Swapping side chains on a minibinder for a Micromonosporaceae protein

A tryptophan, with its broad double ring, sits on a strand at the binding site of our target, a putative restriction endonuclease domain-containing protein from Micromonosporaceae. All structures here are predicted, and each verdict on binding is computed from their interfaces rather than measured.

Target sequence: MPDVHGYTTAELHALPSDGRRWELIEGTFIVSPSGTIDHNAVAAWIALVLGDTAPEAFVVGTDQSATIDDHNEPRPDVIVAPADYLQQSPFPIDGAQLVVEVISPTSVLRDTETKRALYARAGVPAYWIVVPDADKPTISLAELVLDEPGGQYRFATHYTTEVFETETPWPVRIDLPQLIARRARIMRVDPV

Starting binder, 63 residues: HVSLDEELDKLYRRLKNGLSDLFDVSVDEDTGTYTIFPKSRKAFELLVRRREEVIEAVERANQ

This is the structural model for those sequences.
Amino acid sequence: MPDVHGYTTAELHALPSDGRRWELIEGTFIVSPSGTIDHNAVAAWIALVLGDTAPEAFVVGTDQSATIDDHNEPRPDVIVAPADYLQQSPFPIDGAQLVVEVISPTSVLRDTETKRALYARAGVPAYWIVVPDADKPTISLAELVLDEPGGQYRFATHYTTEVFETETPWPVRIDLPQLIARRARIMRVDPV
Amino acid sequence: HVSLDEELDKLYRRLKNGLSDLFDVSVDEDTGTYTIFPKSRKAFELLVRRREEVIEAVERANQ
């Protein structure tokens, strides 16, 4: 039996590389298929917008494992991390300013709540939940912010489809209507 | 005394007969994401050395 806290990051890293997305959450392995091109395109768009205005002290990473502690190593869709970690994989969560998770409407709610608590305990100041609708081009974004280290996230922006502006991690503008319009054109392309 | 490979072959045969004897697995049927928890160190070694066989068993159980 593993210890009372489950499996460790050392044990996660002992698994051979295989192209699957492996995470360790509260000592339990999580295995995910690759995201759809739709999911990955939304994540990439957000990463590009963040990277366009990112201060030089930070880098915007996609689909990279971030070590929190001996029993937790998530793999966020987008992360804003200190540039000091540029050459590391996985890299320590310390100093990360933002995590973005792109969640399908059919995703398990427990996973979202578990990751929210995990990133708050890790001290990540901002956490965005981005939800592309399955059947409509709508994309909504919730912004959660951590007012104090060791505290809990609060909703600073509750699921919006409007132009999103915030000051955390820096002044950022996400034109959700533009992204939604682009997605709508793609979803309506005649397959013939 | 008994080699690791012989123990893993024995555990792999048990896996074919019952995944839940070796692993606790929870599946999100909508996304295909699942959790996997080896119930013993030998089950963990099976996951390390026979990963594709374990993953195939999990995926087969979810059909």

The binder's second strand pairs with the backbone of target Phe29 and Val31, while its second helix lies across target Tyr7, Leu15, Phe29 and that tryptophan, Trp22. Each design is made from, and compared with, the best so far, called the reference. Swaps carry forward only when a design becomes the new reference.

F44Y is predicted to be helpful and gives a new reference. On the second helix, either ring rests against target Tyr7, Glu11 and Phe29, but tyrosine also hydrogen-bonds to the Glu11 backbone. Adding a polar bond without sacrificing packing probably explains the gain.

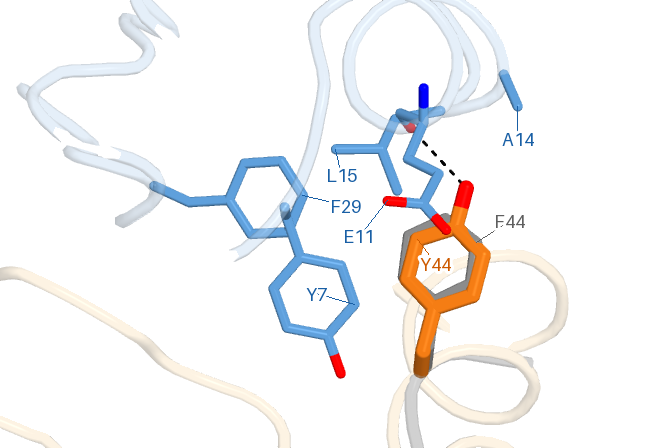
F44Y beside target Tyr7, Glu11 and Phe29, with the old side chain gray, the new one orange and target residues blue. Throughout, dashed lines are the polar contacts of just the one model drawn; the text goes by what most predictions agree on, which may be fewer bonds.

D5N leaves computed binding about the same. Neither aspartate nor asparagine at this first-helix position holds a lasting contact with the target.

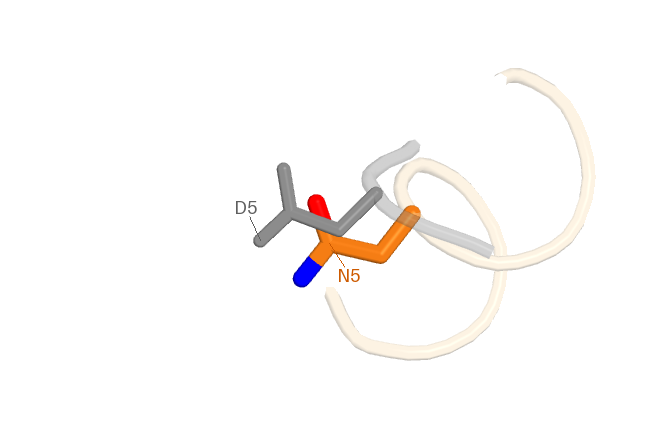
D5N, with no target residue near enough to draw.

I36N/F37L is predicted to bind far worse. In the reference, binder Ile36 pairs with and packs against target Phe29, and its strand neighbor Phe37 covers target Pro2, Gly6, Tyr7 and Thr28. The variant cannot be placed reliably, and this design alone cannot apportion the blame.

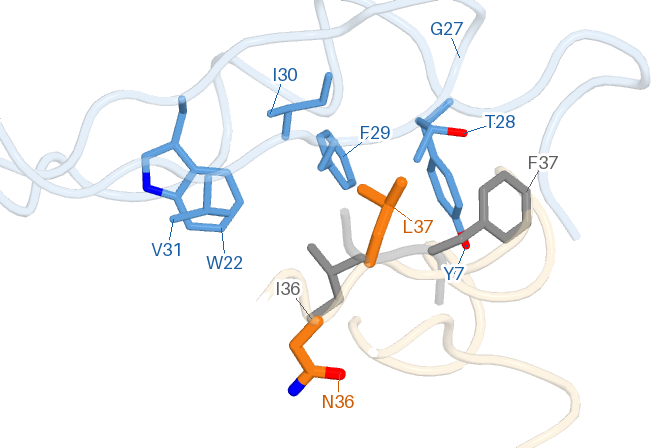
I36N/F37L laid onto the reference pose, near target Tyr7, Thr28 and Phe29.

E52Q is predicted to be harmless, with no gain. On the second helix, glutamine gives up a salt bridge to target Arg20 but removes a negative charge near target Asp18, so the effects may cancel.

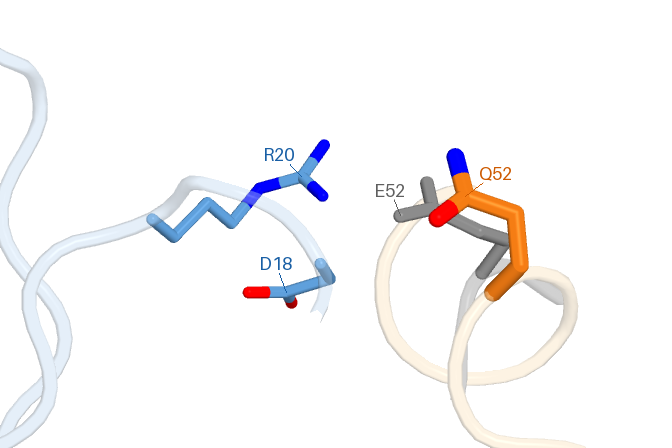
E52Q near target Asp18 and Arg20.

With S40I/E59W, computed binding goes down sharply. Binder Ser40, in a loop, only grazes target Met1 and Tyr7, while Glu59 on the second helix forms a salt bridge with target Arg20. No dependable arrangement emerges for the variant; added bulk or the lost charge could be responsible.

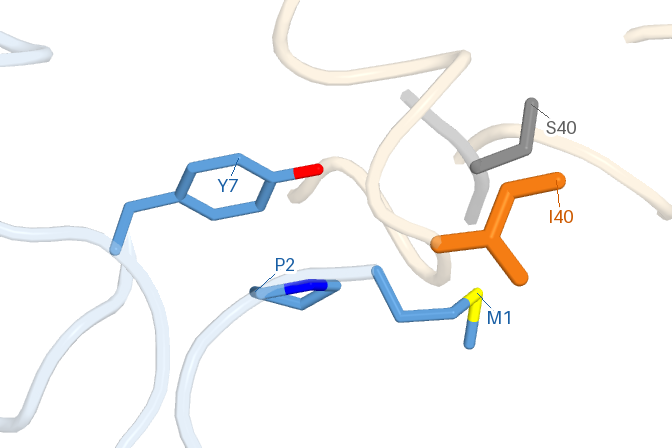
S40I laid onto the reference pose, near target Met1, Pro2 and Tyr7.

S40A/L47V is predicted to bind much more weakly. Leu47 on the binder's second helix nestles against target Leu15, Trp22 and Phe29, which a shorter valine may struggle to reach. However, the variant's placement is uncertain, and the loop swap may contribute.

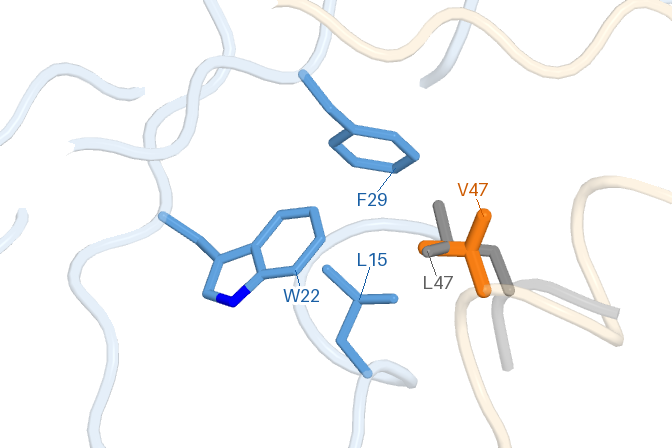
L47V near target Leu15, Trp22 and Phe29.

F37I is predicted to be very harmful. The binder's phenylalanine spans target Pro2, Gly6, Tyr7 and Thr28, whereas isoleucine keeps only Thr28. This patch seems to need the reach of a broad, flat ring.

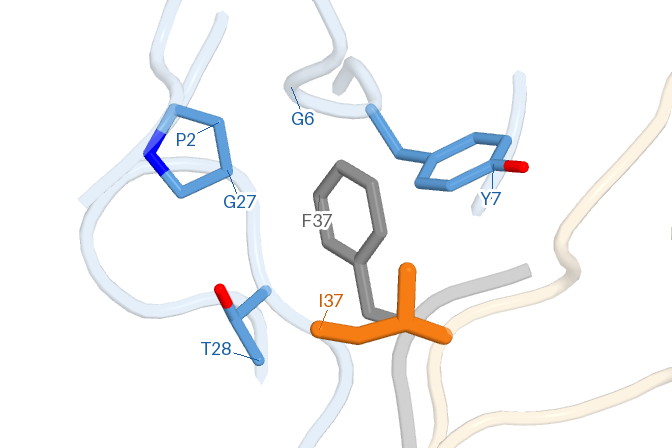
F37I near target Pro2, Gly6, Tyr7 and Thr28.

K39I/R51Y is predicted to bind far more tightly and becomes the reference. Binder loop position 39 merely brushes the target before and after. On the second helix, Tyr51 keeps arginine's packing against target Pro16, Asp18 and Trp22, but trades the Asp18 salt bridge and bonds to the target backbone for a hydrogen bond to Asp18. The first helix also engages, with binder Asp5 and Asp9 forming salt bridges to target Arg20, although some packing is lost elsewhere. Neither swap is tested alone, so the credit belongs to the pair.

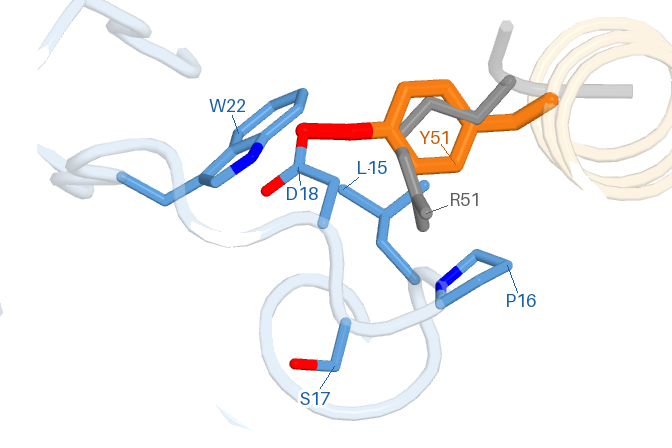
R51Y near target Pro16, Asp18 and Trp22.

Y34W makes little difference to computed binding. Both residues pair with target Val31 through the binder strand's backbone, a bond that needs no particular ring.

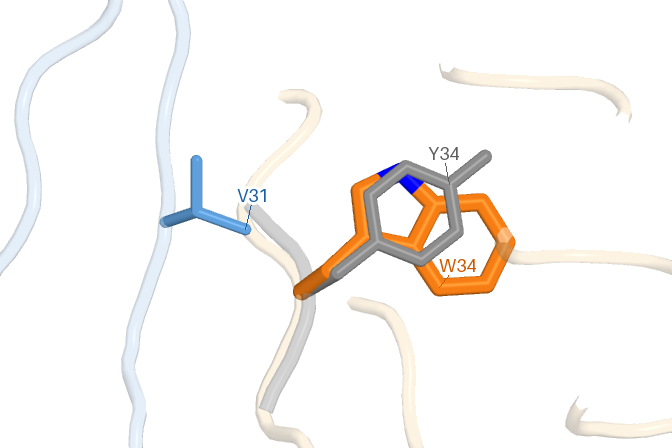
Y34W beside target Val31.

S26T is predicted to be harmless. On the binder's first strand, neither serine nor threonine engages the target consistently.

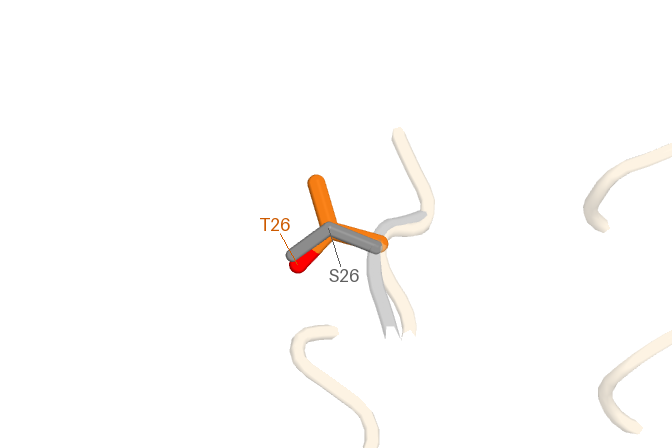
S26T, with no target residue close enough to show.

Y44K is predicted to bind worse. Lysine gains a salt bridge to target Glu11 and a bond to the Gly6 backbone, but loses tyrosine's packing against Glu11 and Phe29 and its bond to the Glu11 backbone. The binder shifts, and its first-helix salt bridges to target Arg20 disappear. A new charge pair apparently cannot replace the ring.

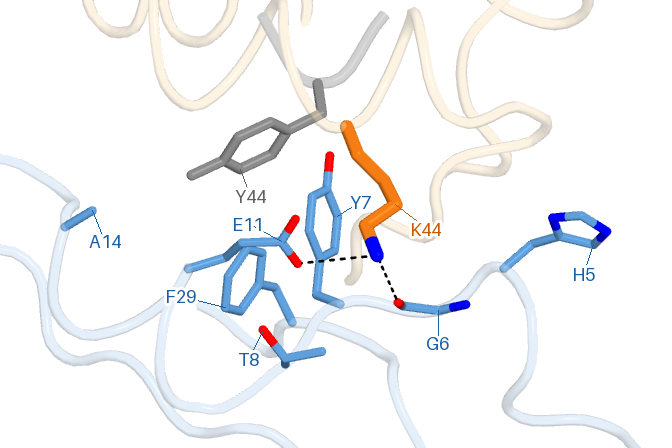
Y44K near target Gly6, Tyr7, Glu11 and Phe29.

I36N alone sends computed binding far down. Binder Ile36 pairs with the target Phe29 backbone, while the variant finds no convincing placement. Asparagine could make the same backbone bond, so the cause may be its polarity or its lower preference for strands.

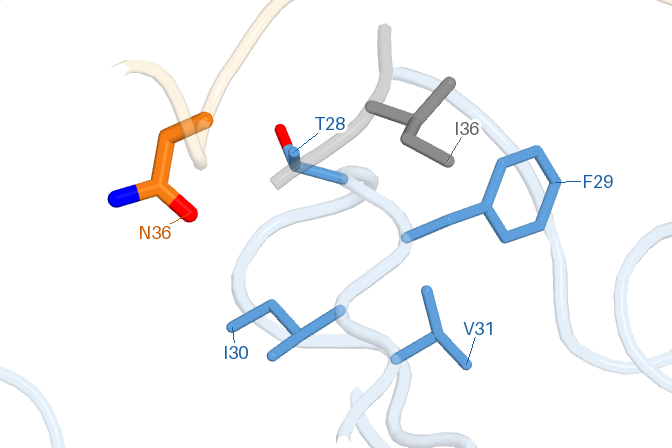
I36N laid onto the reference pose, near target Phe29 and Val31.

With D30E, computed binding holds about level. This binder loop residue keeps its hydrogen bond to target Thr106 and loses a salt bridge to target Arg110, which appears dispensable.

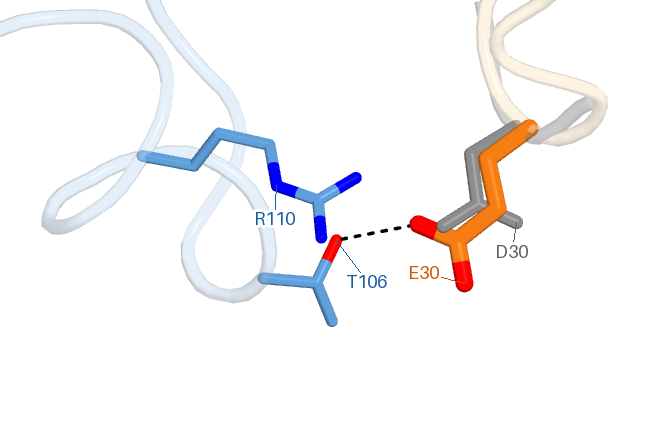
D30E near target Thr106 and Arg110.

Y44I is predicted to bind far more weakly. Isoleucine still touches target Tyr7, Glu11 and Phe29, but the bond to the Glu11 backbone goes, as do contacts elsewhere with target Val31, Thr106 and Arg110. Together with phenylalanine and lysine, this suggests that both ring and hydroxyl matter here.

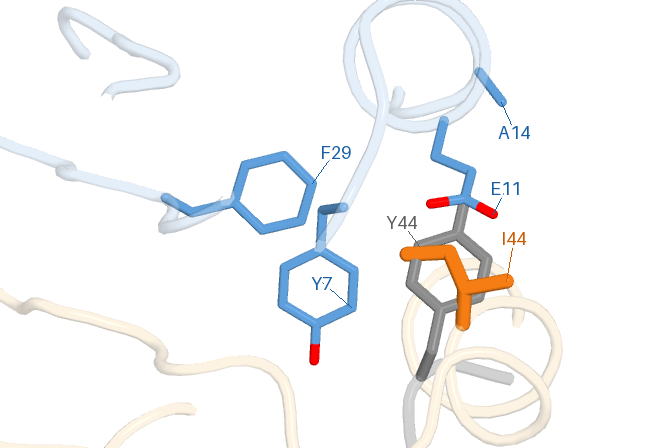
Y44I near target Tyr7, Glu11 and Phe29.

E52V is predicted to bind about equally well. Binder Glu52 now simply leans on target Pro16, and valine does the same without a charge.

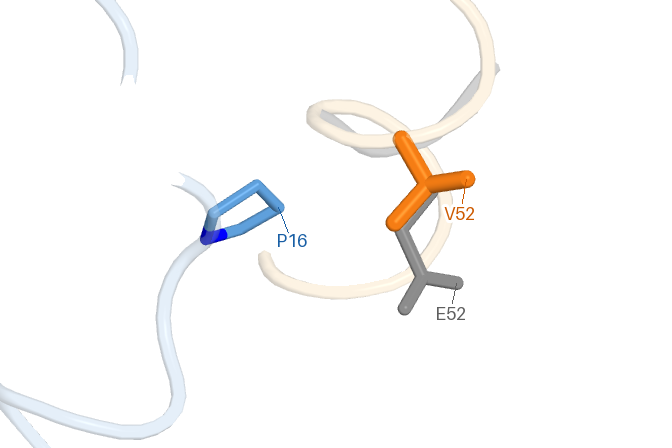
E52V beside target Pro16.

T33F is predicted to be harmful. On the binder's second strand, threonine skims target Ile30 through Pro33, whereas phenylalanine presses against target Ser32 and Arg110. The contacts do not explain the loss.

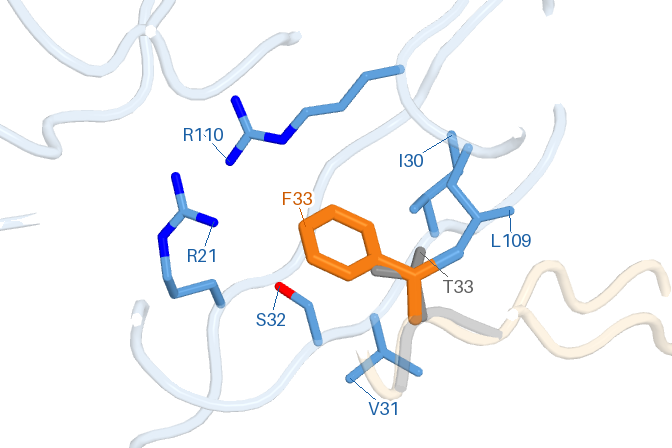
T33F near target Ile30, Ser32 and Arg110.

With Y12F, computed binding goes up, and the design becomes the reference. On the first helix, tyrosine lies against target Val31, while phenylalanine reaches Arg20 and Trp22 as well. Binder Leu4 gains contact with target Asp18 and Gly19, though binder Leu8 and Tyr51 stop packing against Asp18. Dropping the hydroxyl plausibly lets the ring settle into a largely nonpolar patch.

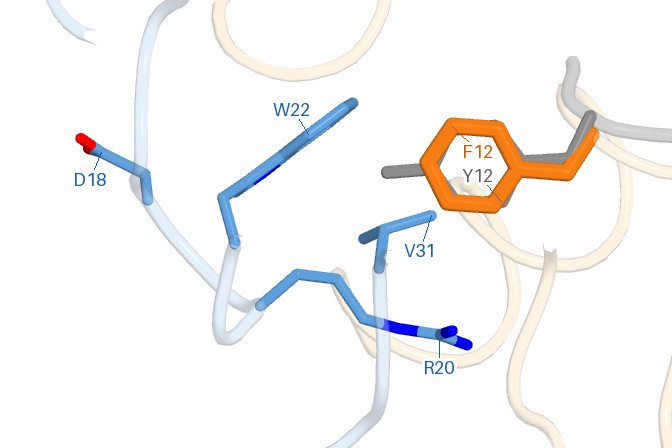
Y12F near target Arg20, Trp22 and Val31.

I36F is predicted to bind much worse. Phenylalanine retains the backbone bond to target Phe29 and the contact with Val31, and adds packing against Phe29. Yet binder Leu4 and Leu8 lose hold of target Gly19, suggesting that the larger side chain disturbs the first helix's fit.

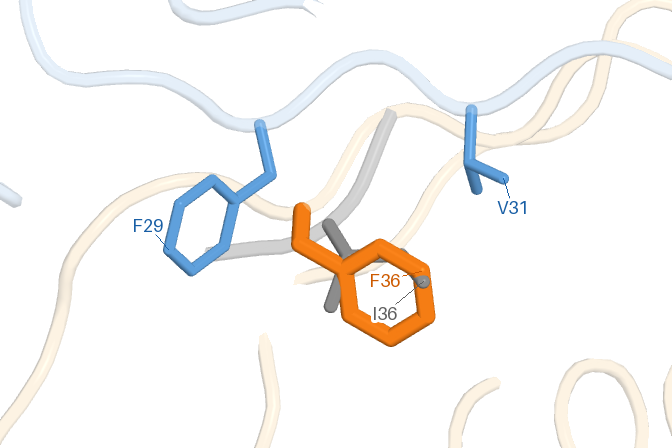
I36F near target Phe29 and Val31.

The best design overall carries Y12F/K39I/F44Y/R51Y and is predicted to bind far better than the start.

Final sequence: HVSLDEELDKLFRRLKNGLSDLFDVSVDEDTGTYTIFPISRKAYELLVRRYEEVIEAVERANQ

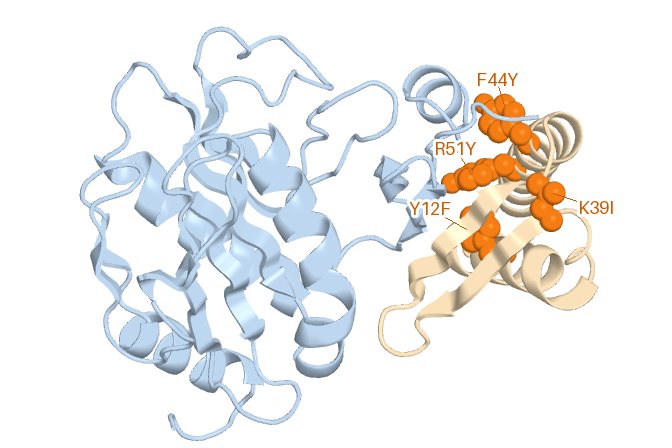
The final complex, with the target pale blue, the binder pale orange and the side chains that differ from the start as orange spheres.

For this target, the predictions favor a binder strand paired with target Phe29 and Val31, carrying a branched, nonpolar Ile36 and an aromatic Phe37. On the binder's helices, they favor Tyr44, whose hydroxyl can reach the target Glu11 backbone, and the plain ring of Phe12 against target Trp22 and Val31. Binder Tyr51 with Ile39, and keeping Leu47, have support only from paired swaps, while acidic Asp5 and Asp9 complement target Arg20 in the final model.

Binder positions 26, 30, 34 and 52 tolerate the swaps tried, without predicted benefit. The predictions argue against removing the rings at 37 or 44, putting a polar or bulkier residue at 36, or adding a large ring at 33, even when the new side chain makes extra contacts.